The target was an ATP-binding protein from an Acidobacteriota bacterium, possibly a single domain of it. The site spanned helices and loops, combining aromatic and aliphatic side chains with several charged ones.

Target sequence: MDEHSRGASERTEMATVHLICGLPGAGKTTYATGLQADLNSVLFSLDRWLVTLHGRYSLATVGHEEHTRRVLACRALMWDVAAEFLRRSVDVILDDGFFFRRDRMRHVDFASTAGASARIHFVNTPIRVIRSRLRERNASLPPHNFEIDPETLTGFLGLFETPTEDEGAEMVVTCDPTQLADGRPTGSRKHDGV

Starting nanobody: DVQLVESGGGLVQPGGSLRLSCAASGRTLSDYIMGWFRQAPGKEREFVVAISSEGSTADAVSLEGRFTISRDNAKNTVYLQINSLRPEDTAVYYCASGLETLFLYPHRSSAYAYWGQGTLVTVSS

Backbone model:
């Protein structure tokens, strides 16, 4: 039933910061790209910005302090730009891994300060699938993402801090990075008015 | 800067236990992942265990759970409890810290920006 198609032509809701979270090899970038296609949003990638700003570099050549300085400066600049999009009702997607609870909660606080809400997208690809991907890469071609063999991944599982509902953000869980939130009621529709 | 000082090393008998401490100064540890590494004579430095700011841990599987890390943020201190000591545990033990927000690979020494001078643990044979 068409209630009256006079339409609210303006987007009136707060913009959202989308934090993409998951283990290495879970498919976070695939998920983030698909999410962007469905939203009026801008996707930010720390690794891409670092390479763009500084060129490719290795930790061995620049050292830990310089690397940390570059990352923190880059994140600060990314947030300054992202906040401008949020104030203009454009969603922001951060594809930074968000492995640790404290980092996620800090970004929830950043979102609140910018007048936005936050949503955590947990790309919960089954660990057996991640291990299979790593094993296959080791058998044919070296992986280019991370130097993690399947046995080493087991050691990191205790350190990964699975997101929980008490972090101050809505949470969306997917087990397949090529699908947006499946049966969970999230806005997976493409945003009109881009 | 963060400065790290280990203590508690010494000579112990096989089967014994030892608790190492790592006191930090300069900055609080609340944003840092903390790790313990060790280096036996003639060997490369190897990962032992790490702990996040929220208390999540990861340890080297080969050490069979004999090494437990804990932290006391009020004292700005990290601990390593070593149980069932064996002669092959003889090593210099190092405390290390890295900025948590950048950190996915706690087993790599290259991920840690600040290191202590080390404390020697000798297990008599």
């Amino acid at each position: 039933m068409d209630e009256h198609s006079r339409g609210a032509s303006e987007r009136t809701e707060m913009a959202t910061v989308h934090l993409i979270c998951g283990l290495p090899g879970a498919g976070k970038t695939t998920y983030a790209t698909g999410l962007q296609a469905d939203l009026n949003s801008v996707l930010f990638s720390l690794d891409r910005w670092l390479v763009t700003l500084h060129g490719r570099y290795s930790l061995a050549t620049v050292g830990h302090e310089e690397h940390t300085r570059r990352v923190l400066a880059c994140r600060a600049l990314m947030w300054d730009v992202a906040a401008e999009f949020l104030r203009r009702s454009v969603d922001v997607i951060l594809d930074d891994g968000f492995f640790f609870r404290r980092d996620r909660m800090r970004h929830v606080d950043f979102a609140s300060t910018a007048g936005a809400s936050a949503r955590i997208h947990f790309v919960n690809t089954p660990i057996r699938v991640i291990r299979s991907r790593l094993r296959e890469r080791n058998a044919s071609l070296p992986p280019h993402n991370f130097e993690i063999d399947p046995e080493t991944l087991t050691g990191f599982l205790g350190l990964f801090e699975t997101p929980t509902e008490d972090e101050g953000a809505e949470m969306v869980v997917t087990c397949d990075p090529t699908q947006l939130a499946d049966g969970r009621p999230t806005g997976s529709r493409k945003h009109d008015g881009v | 800067d963060v400065q790290l000082v280990e203590s508690g090393g010494g000579l112990v008998q096989p089967g014994g236990s030892l608790r190492l401490s790592c006191a930090a100064s300069g900055r609080t540890l609340s944003d840092y992942i903390m790790g313990w590494f060790r280096q036996a004579p003639g060997k490369e430095r190897e990962f032992v265990v790490a702990i996040s700011s929220e208390g999540s841990t990861a340890d080297a599987v080969s050490l069979e759970g004999r090494f437990t890390i804990s932290r006391d943020n009020a004292k700005n201190t990290v601990y390593l409890q070593i149980n069932s000591l064996r002669p092959e545990d003889t090593a210099v033990y190092y405390c290390a810290s890295g900025l948590e927000t950048l950190f996915l690979y706690p087993h790599r020494s290259s991920a840690y920006a600040y290191w202590g001078q080390g404390t020697l643990v000798t297990v008599s044979s």

Residues are numbered sequentially along each chain, not by an antibody scheme. All structures and binding effects described here came from computational prediction, and none from an experiment. Each candidate was made from the best design so far, called the parent sequence.

## Candidate 1

L102→D, in CDR3, was computed to be unfavorable. The leucine had rested against target T68 and V71, and with aspartate the nanobody could not be placed reliably. A charge probably suited that largely nonpolar contact poorly.

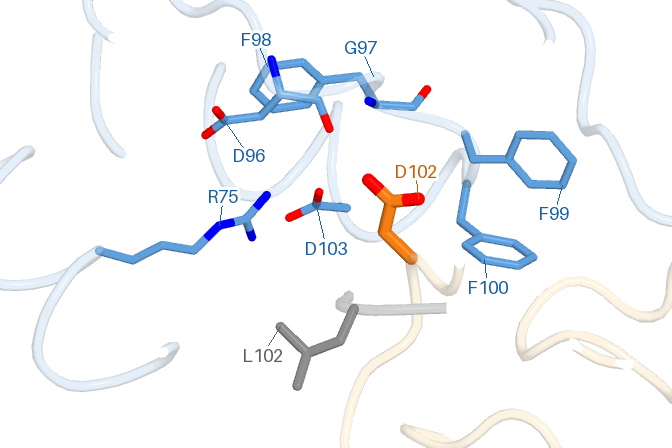
L102→D overlaid on the parent's pose, with the old side chain gray, the new one orange, and target residues including R75, F99 and F100 blue. Here and below, any dashes link polar atoms that lie close in one sampled model; the text follows the consensus of the predictions, so the two can differ.

## Candidate 2

A58→V, in CDR2, came out behind in the prediction. Alanine had touched target L159, whereas valine left the pose uncertain. There may have been too little room for a branched side chain.

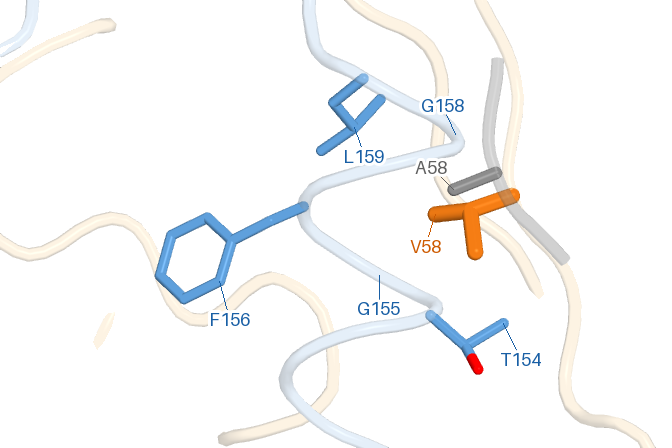
A58→V beside target G155, G158 and L159.

## Candidate 3

Pairing S52→R in CDR2 with R108→Y in CDR3 was expected to hurt. The serine had contacted target F100 and hydrogen-bonded to target E161, while the original arginine had bonded to the target backbone at E147. No dependable pose emerged, and neither mutation could be blamed individually.

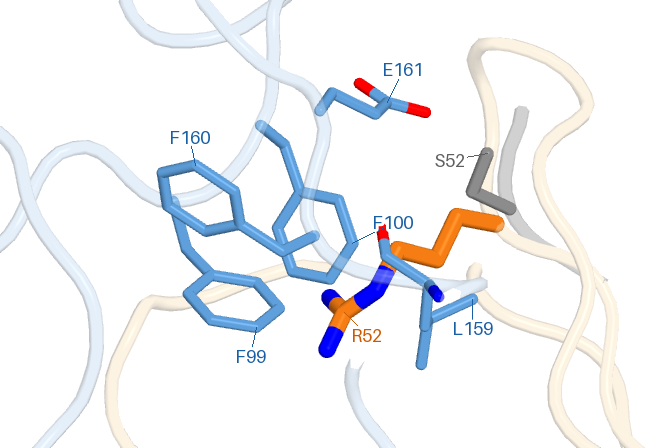
S52→R overlaid on the parent's pose, near target F100, L159 and E161.

## Candidate 4

With S30→D in CDR1 and S52→T in CDR2, predicted binding was improved. Threonine kept serine's contact with target F100 and its hydrogen bond to E161, and added packing against target L159 and E161. Position 30 went from a backbone hydrogen bond with target R102 to a glancing contact, while binder E54 gained a salt bridge to target R101.

Keeping a hydroxyl while adding a methyl group plausibly gave a snugger fit, although neither mutation was tried alone. Both entered the parent sequence.

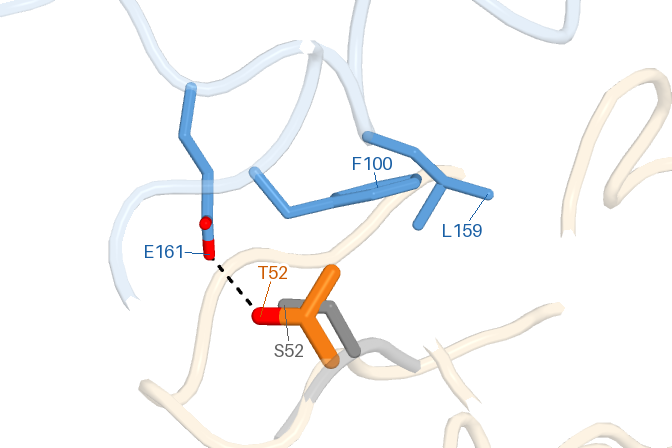
S52→T among target F100, L159 and E161.

## Candidate 5

T101→V, in CDR3, came out far ahead in the prediction. Threonine had lain against target D103, and valine instead lay against target R75. Binder E54 also gained contact with target R102.

Valine has nearly threonine's shape, with a methyl replacing the hydroxyl, so it may have better matched the hydrocarbon stretch of the arginine side chain. The mutation was carried forward.

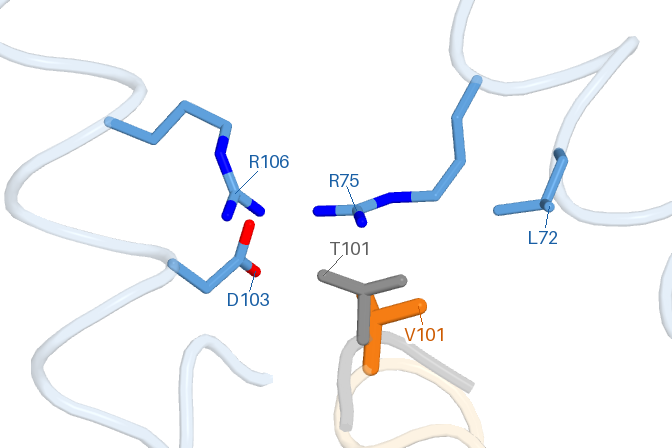
T101→V with target L72, R75, D103 and R106.

## Candidate 6

Together, S56→A in CDR2 and P106→V in CDR3 were predicted to be very harmful. Alanine lost serine's hydrogen bond to target E161, while valine touched target L159 just as proline had. Binder L104 lost contact with target F99, although binder F103 gained it. Removing proline's ring might have loosened the loop, but this candidate alone could not separate the two mutations.

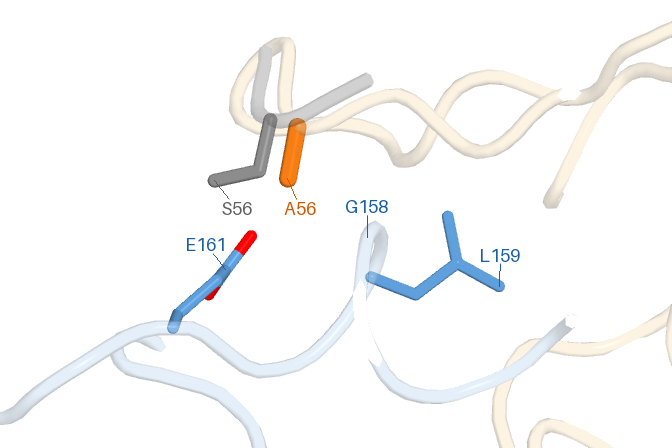
S56→A near target G158, L159 and E161.

## Candidate 7

S56→A alone left predicted binding essentially unchanged, and the parent sequence stayed as it was. Alanine still leaned on target E161 without the hydrogen bond, so that bond appeared dispensable. This pointed to P106→V, alone or in combination, as the source of the preceding loss.

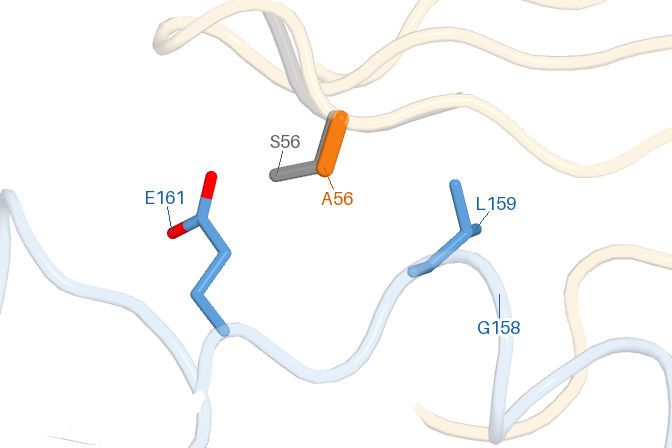
S56→A alongside target G158, L159 and E161.

## Candidate 8

L102→D, now in the updated parent sequence, was again computed to be unfavorable. Aspartate formed a hydrogen bond to target H67 but gave up leucine's packing against target T68 and V71. The polar bond apparently did not repay the lost nonpolar contact.

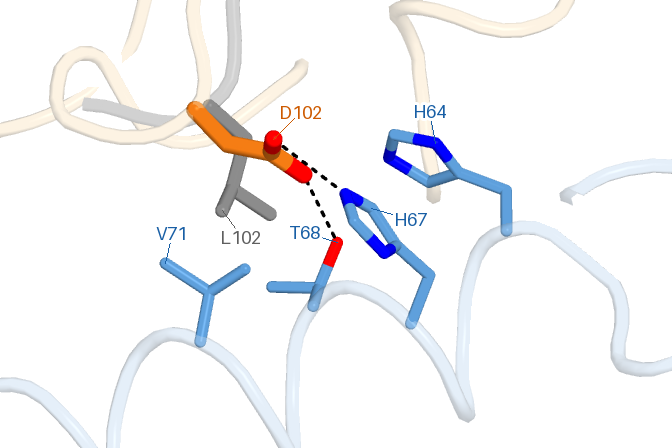
L102→D with target H64, H67, T68 and V71.

## Candidate 9

Predicted binding was sharply reduced by F103→P in CDR3. Phenylalanine had sat against target F100, and the proline variant found no convincing placement. Proline both removes the aromatic ring and restricts the backbone, and either could have mattered.

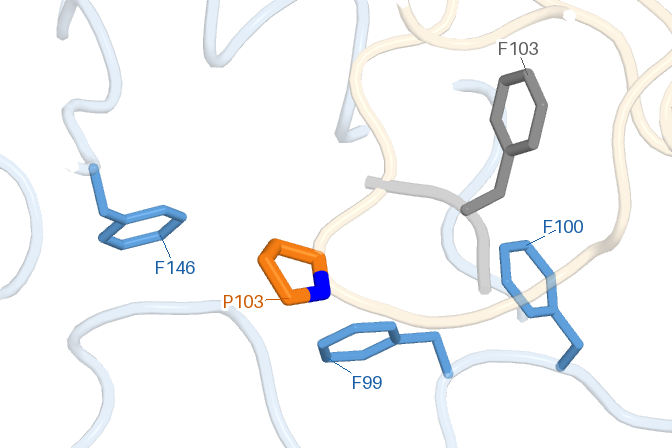
F103→P overlaid on the parent's pose, near target F99, F100 and F146.

## Candidate 10

Combining F103→P with P106→V came out far behind in the prediction. The new proline touched target F99 and F156 instead of F100, valine retained the contact with target L159, and binder L104 lost target F99. Moving the proline along the loop thus preserved some hydrophobic contacts, but seemingly not an equivalent fit.

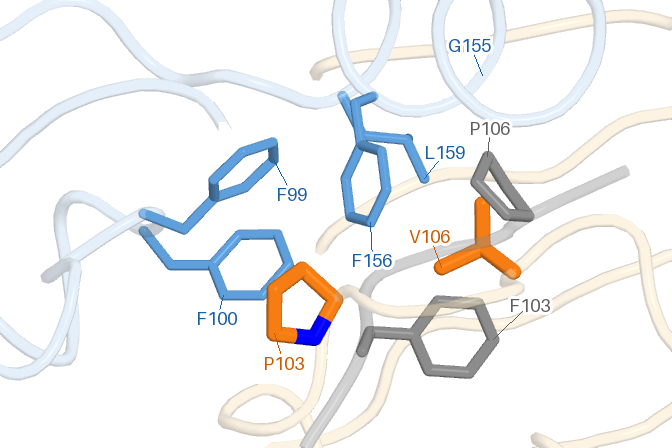
F103→P and P106→V among target F99, F100, F156 and L159.

## Candidate 11

L99→E, in CDR3, was expected to hurt badly. Leucine had made a hydrophobic contact with target L72, and glutamate yielded no trustworthy pose. The likely cost was stripping water from a carboxylate beside a nonpolar partner.

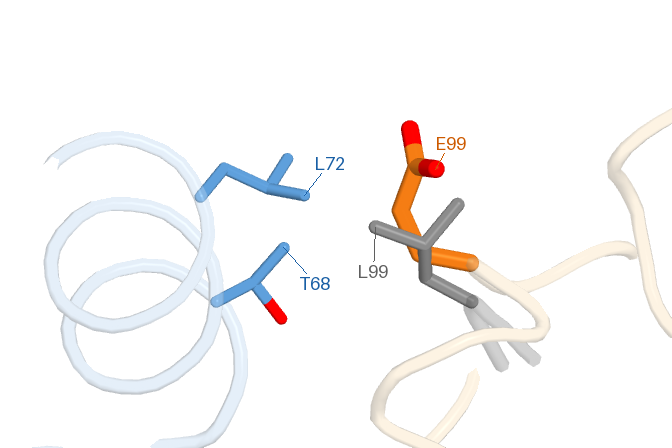
L99→E beside target T68 and L72.

## Candidate 12

The pair L102→D and F103→P was computed to be strongly unfavorable. Their packing against target T68, V71 and F100 disappeared: aspartate only grazed target H67, and proline had no consistent partner. Binder E54 also lost its salt bridge to target R101, suggesting that the disturbance reached beyond CDR3.

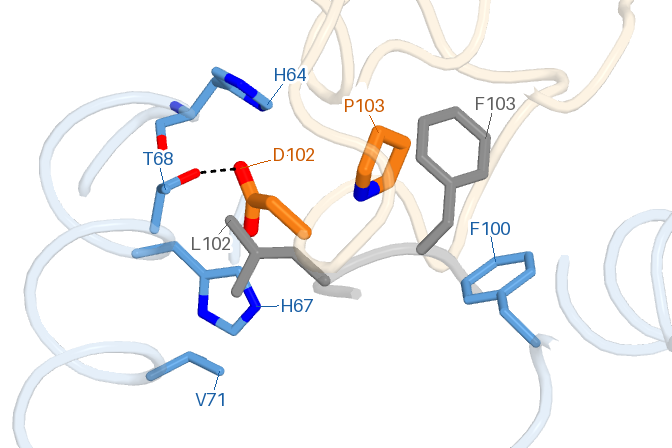
L102→D and F103→P with target H67, T68, V71 and F100.

## Candidate 13

S56→A with L102→D was predicted to be harmful. Alanine touched target L159 and E161 but lost the hydrogen bond, and aspartate kept contact with target V71 but not T68. Binder L99 also separated from target L72. Given the single mutations, aspartate was the likelier cause.

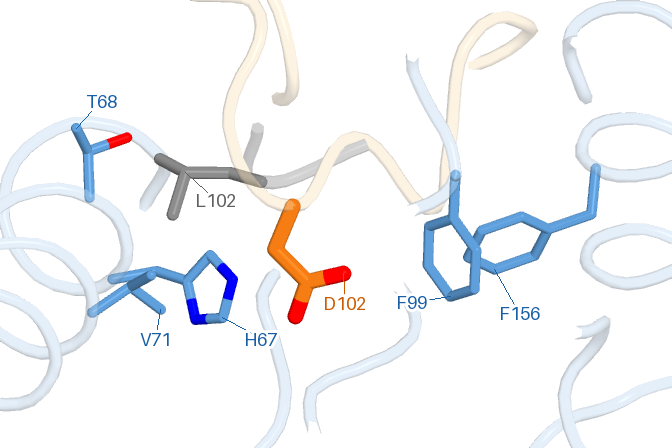
L102→D near target H67, T68 and V71.

## Candidate 14

With E54→G in CDR2 and F103→P, predicted binding was greatly reduced. The pose shifted, and position 103 moved from target F100 to L59 and H67. Glycine made a backbone hydrogen bond to target E161, but glutamate's contacts with target R101 and R102, including the R101 salt bridge, were gone. Since F103→P alone had fared so poorly, glycine's share was unclear.

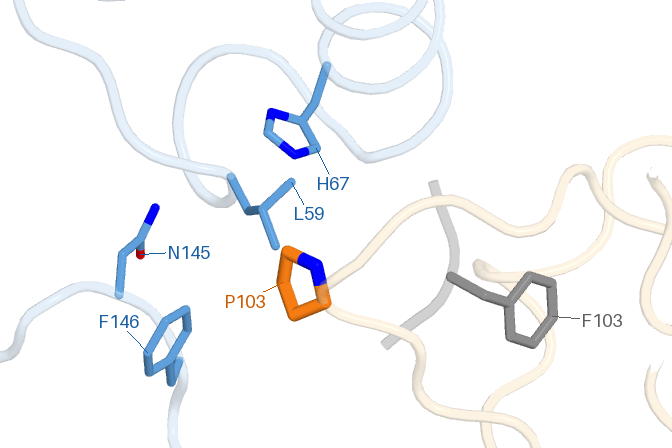
F103→P with the parent overlaid on the new pose, near target L59, H67 and F146.

## Candidate 15

A111→L and Y112→H, both in CDR3, were predicted to be harmless, with no clear gain, and were not kept. The original residues had only brushed target H64, and their replacements made no lasting contact. Although the pose shifted, these side chains appeared peripheral.

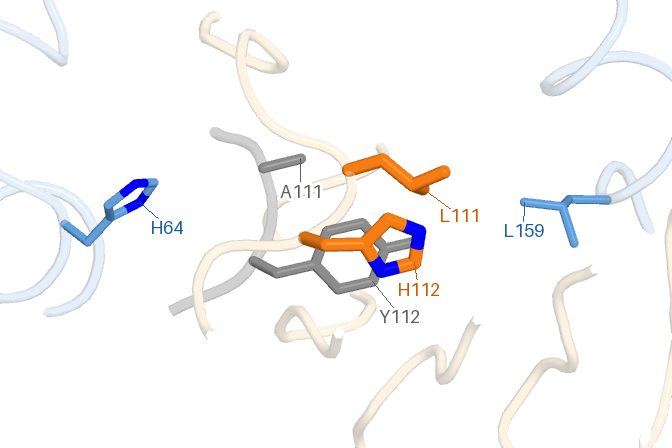
A111→L and Y112→H with target H64 and L159.

## The resulting design

The best design carried S30→D, S52→T and T101→V. It came out far ahead of the starting nanobody in the prediction, with moderate confidence in its modelled interface.

Final sequence: DVQLVESGGGLVQPGGSLRLSCAASGRTLDDYIMGWFRQAPGKEREFVVAITSEGSTADAVSLEGRFTISRDNAKNTVYLQINSLRPEDTAVYYCASGLEVLFLYPHRSSAYAYWGQGTLVTVSS

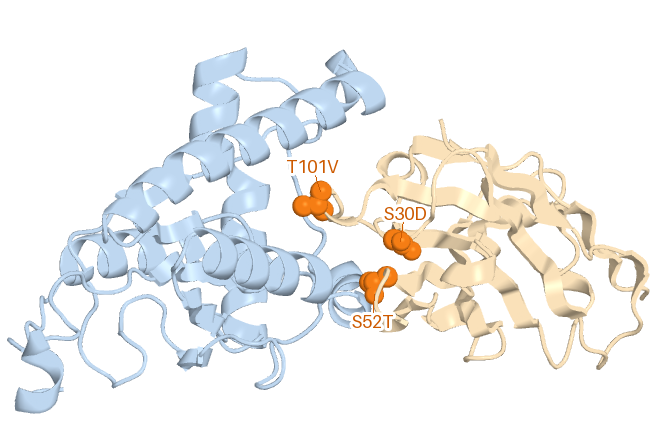
The final complex, with the target pale blue, the nanobody pale orange and the mutated side chains as orange spheres.

The predictions favored a hydrophobic CDR3: binder L99 against target L72, V101 against target R75, L102 against target T68 and V71, and aromatic F103 against target F100. Binder L104 covered target F99 and F156, and binder P106, beside target L159, seemed worth preserving. Valine at 101 was the one gain traced to a single mutation.

Around that core, the favored design placed acidic D31 against target R102 and R106, and E54 against target R101. Compact side chains suited CDR2, with T52 hydrogen-bonding to target E161 and A58 fitting against target G158 and L159. Binder positions 56, 111 and 112 tolerated the replacements tried. The predictions argued against acidic residues at 99 or 102, proline at 103, valine at 58 and, less certainly, valine at 106.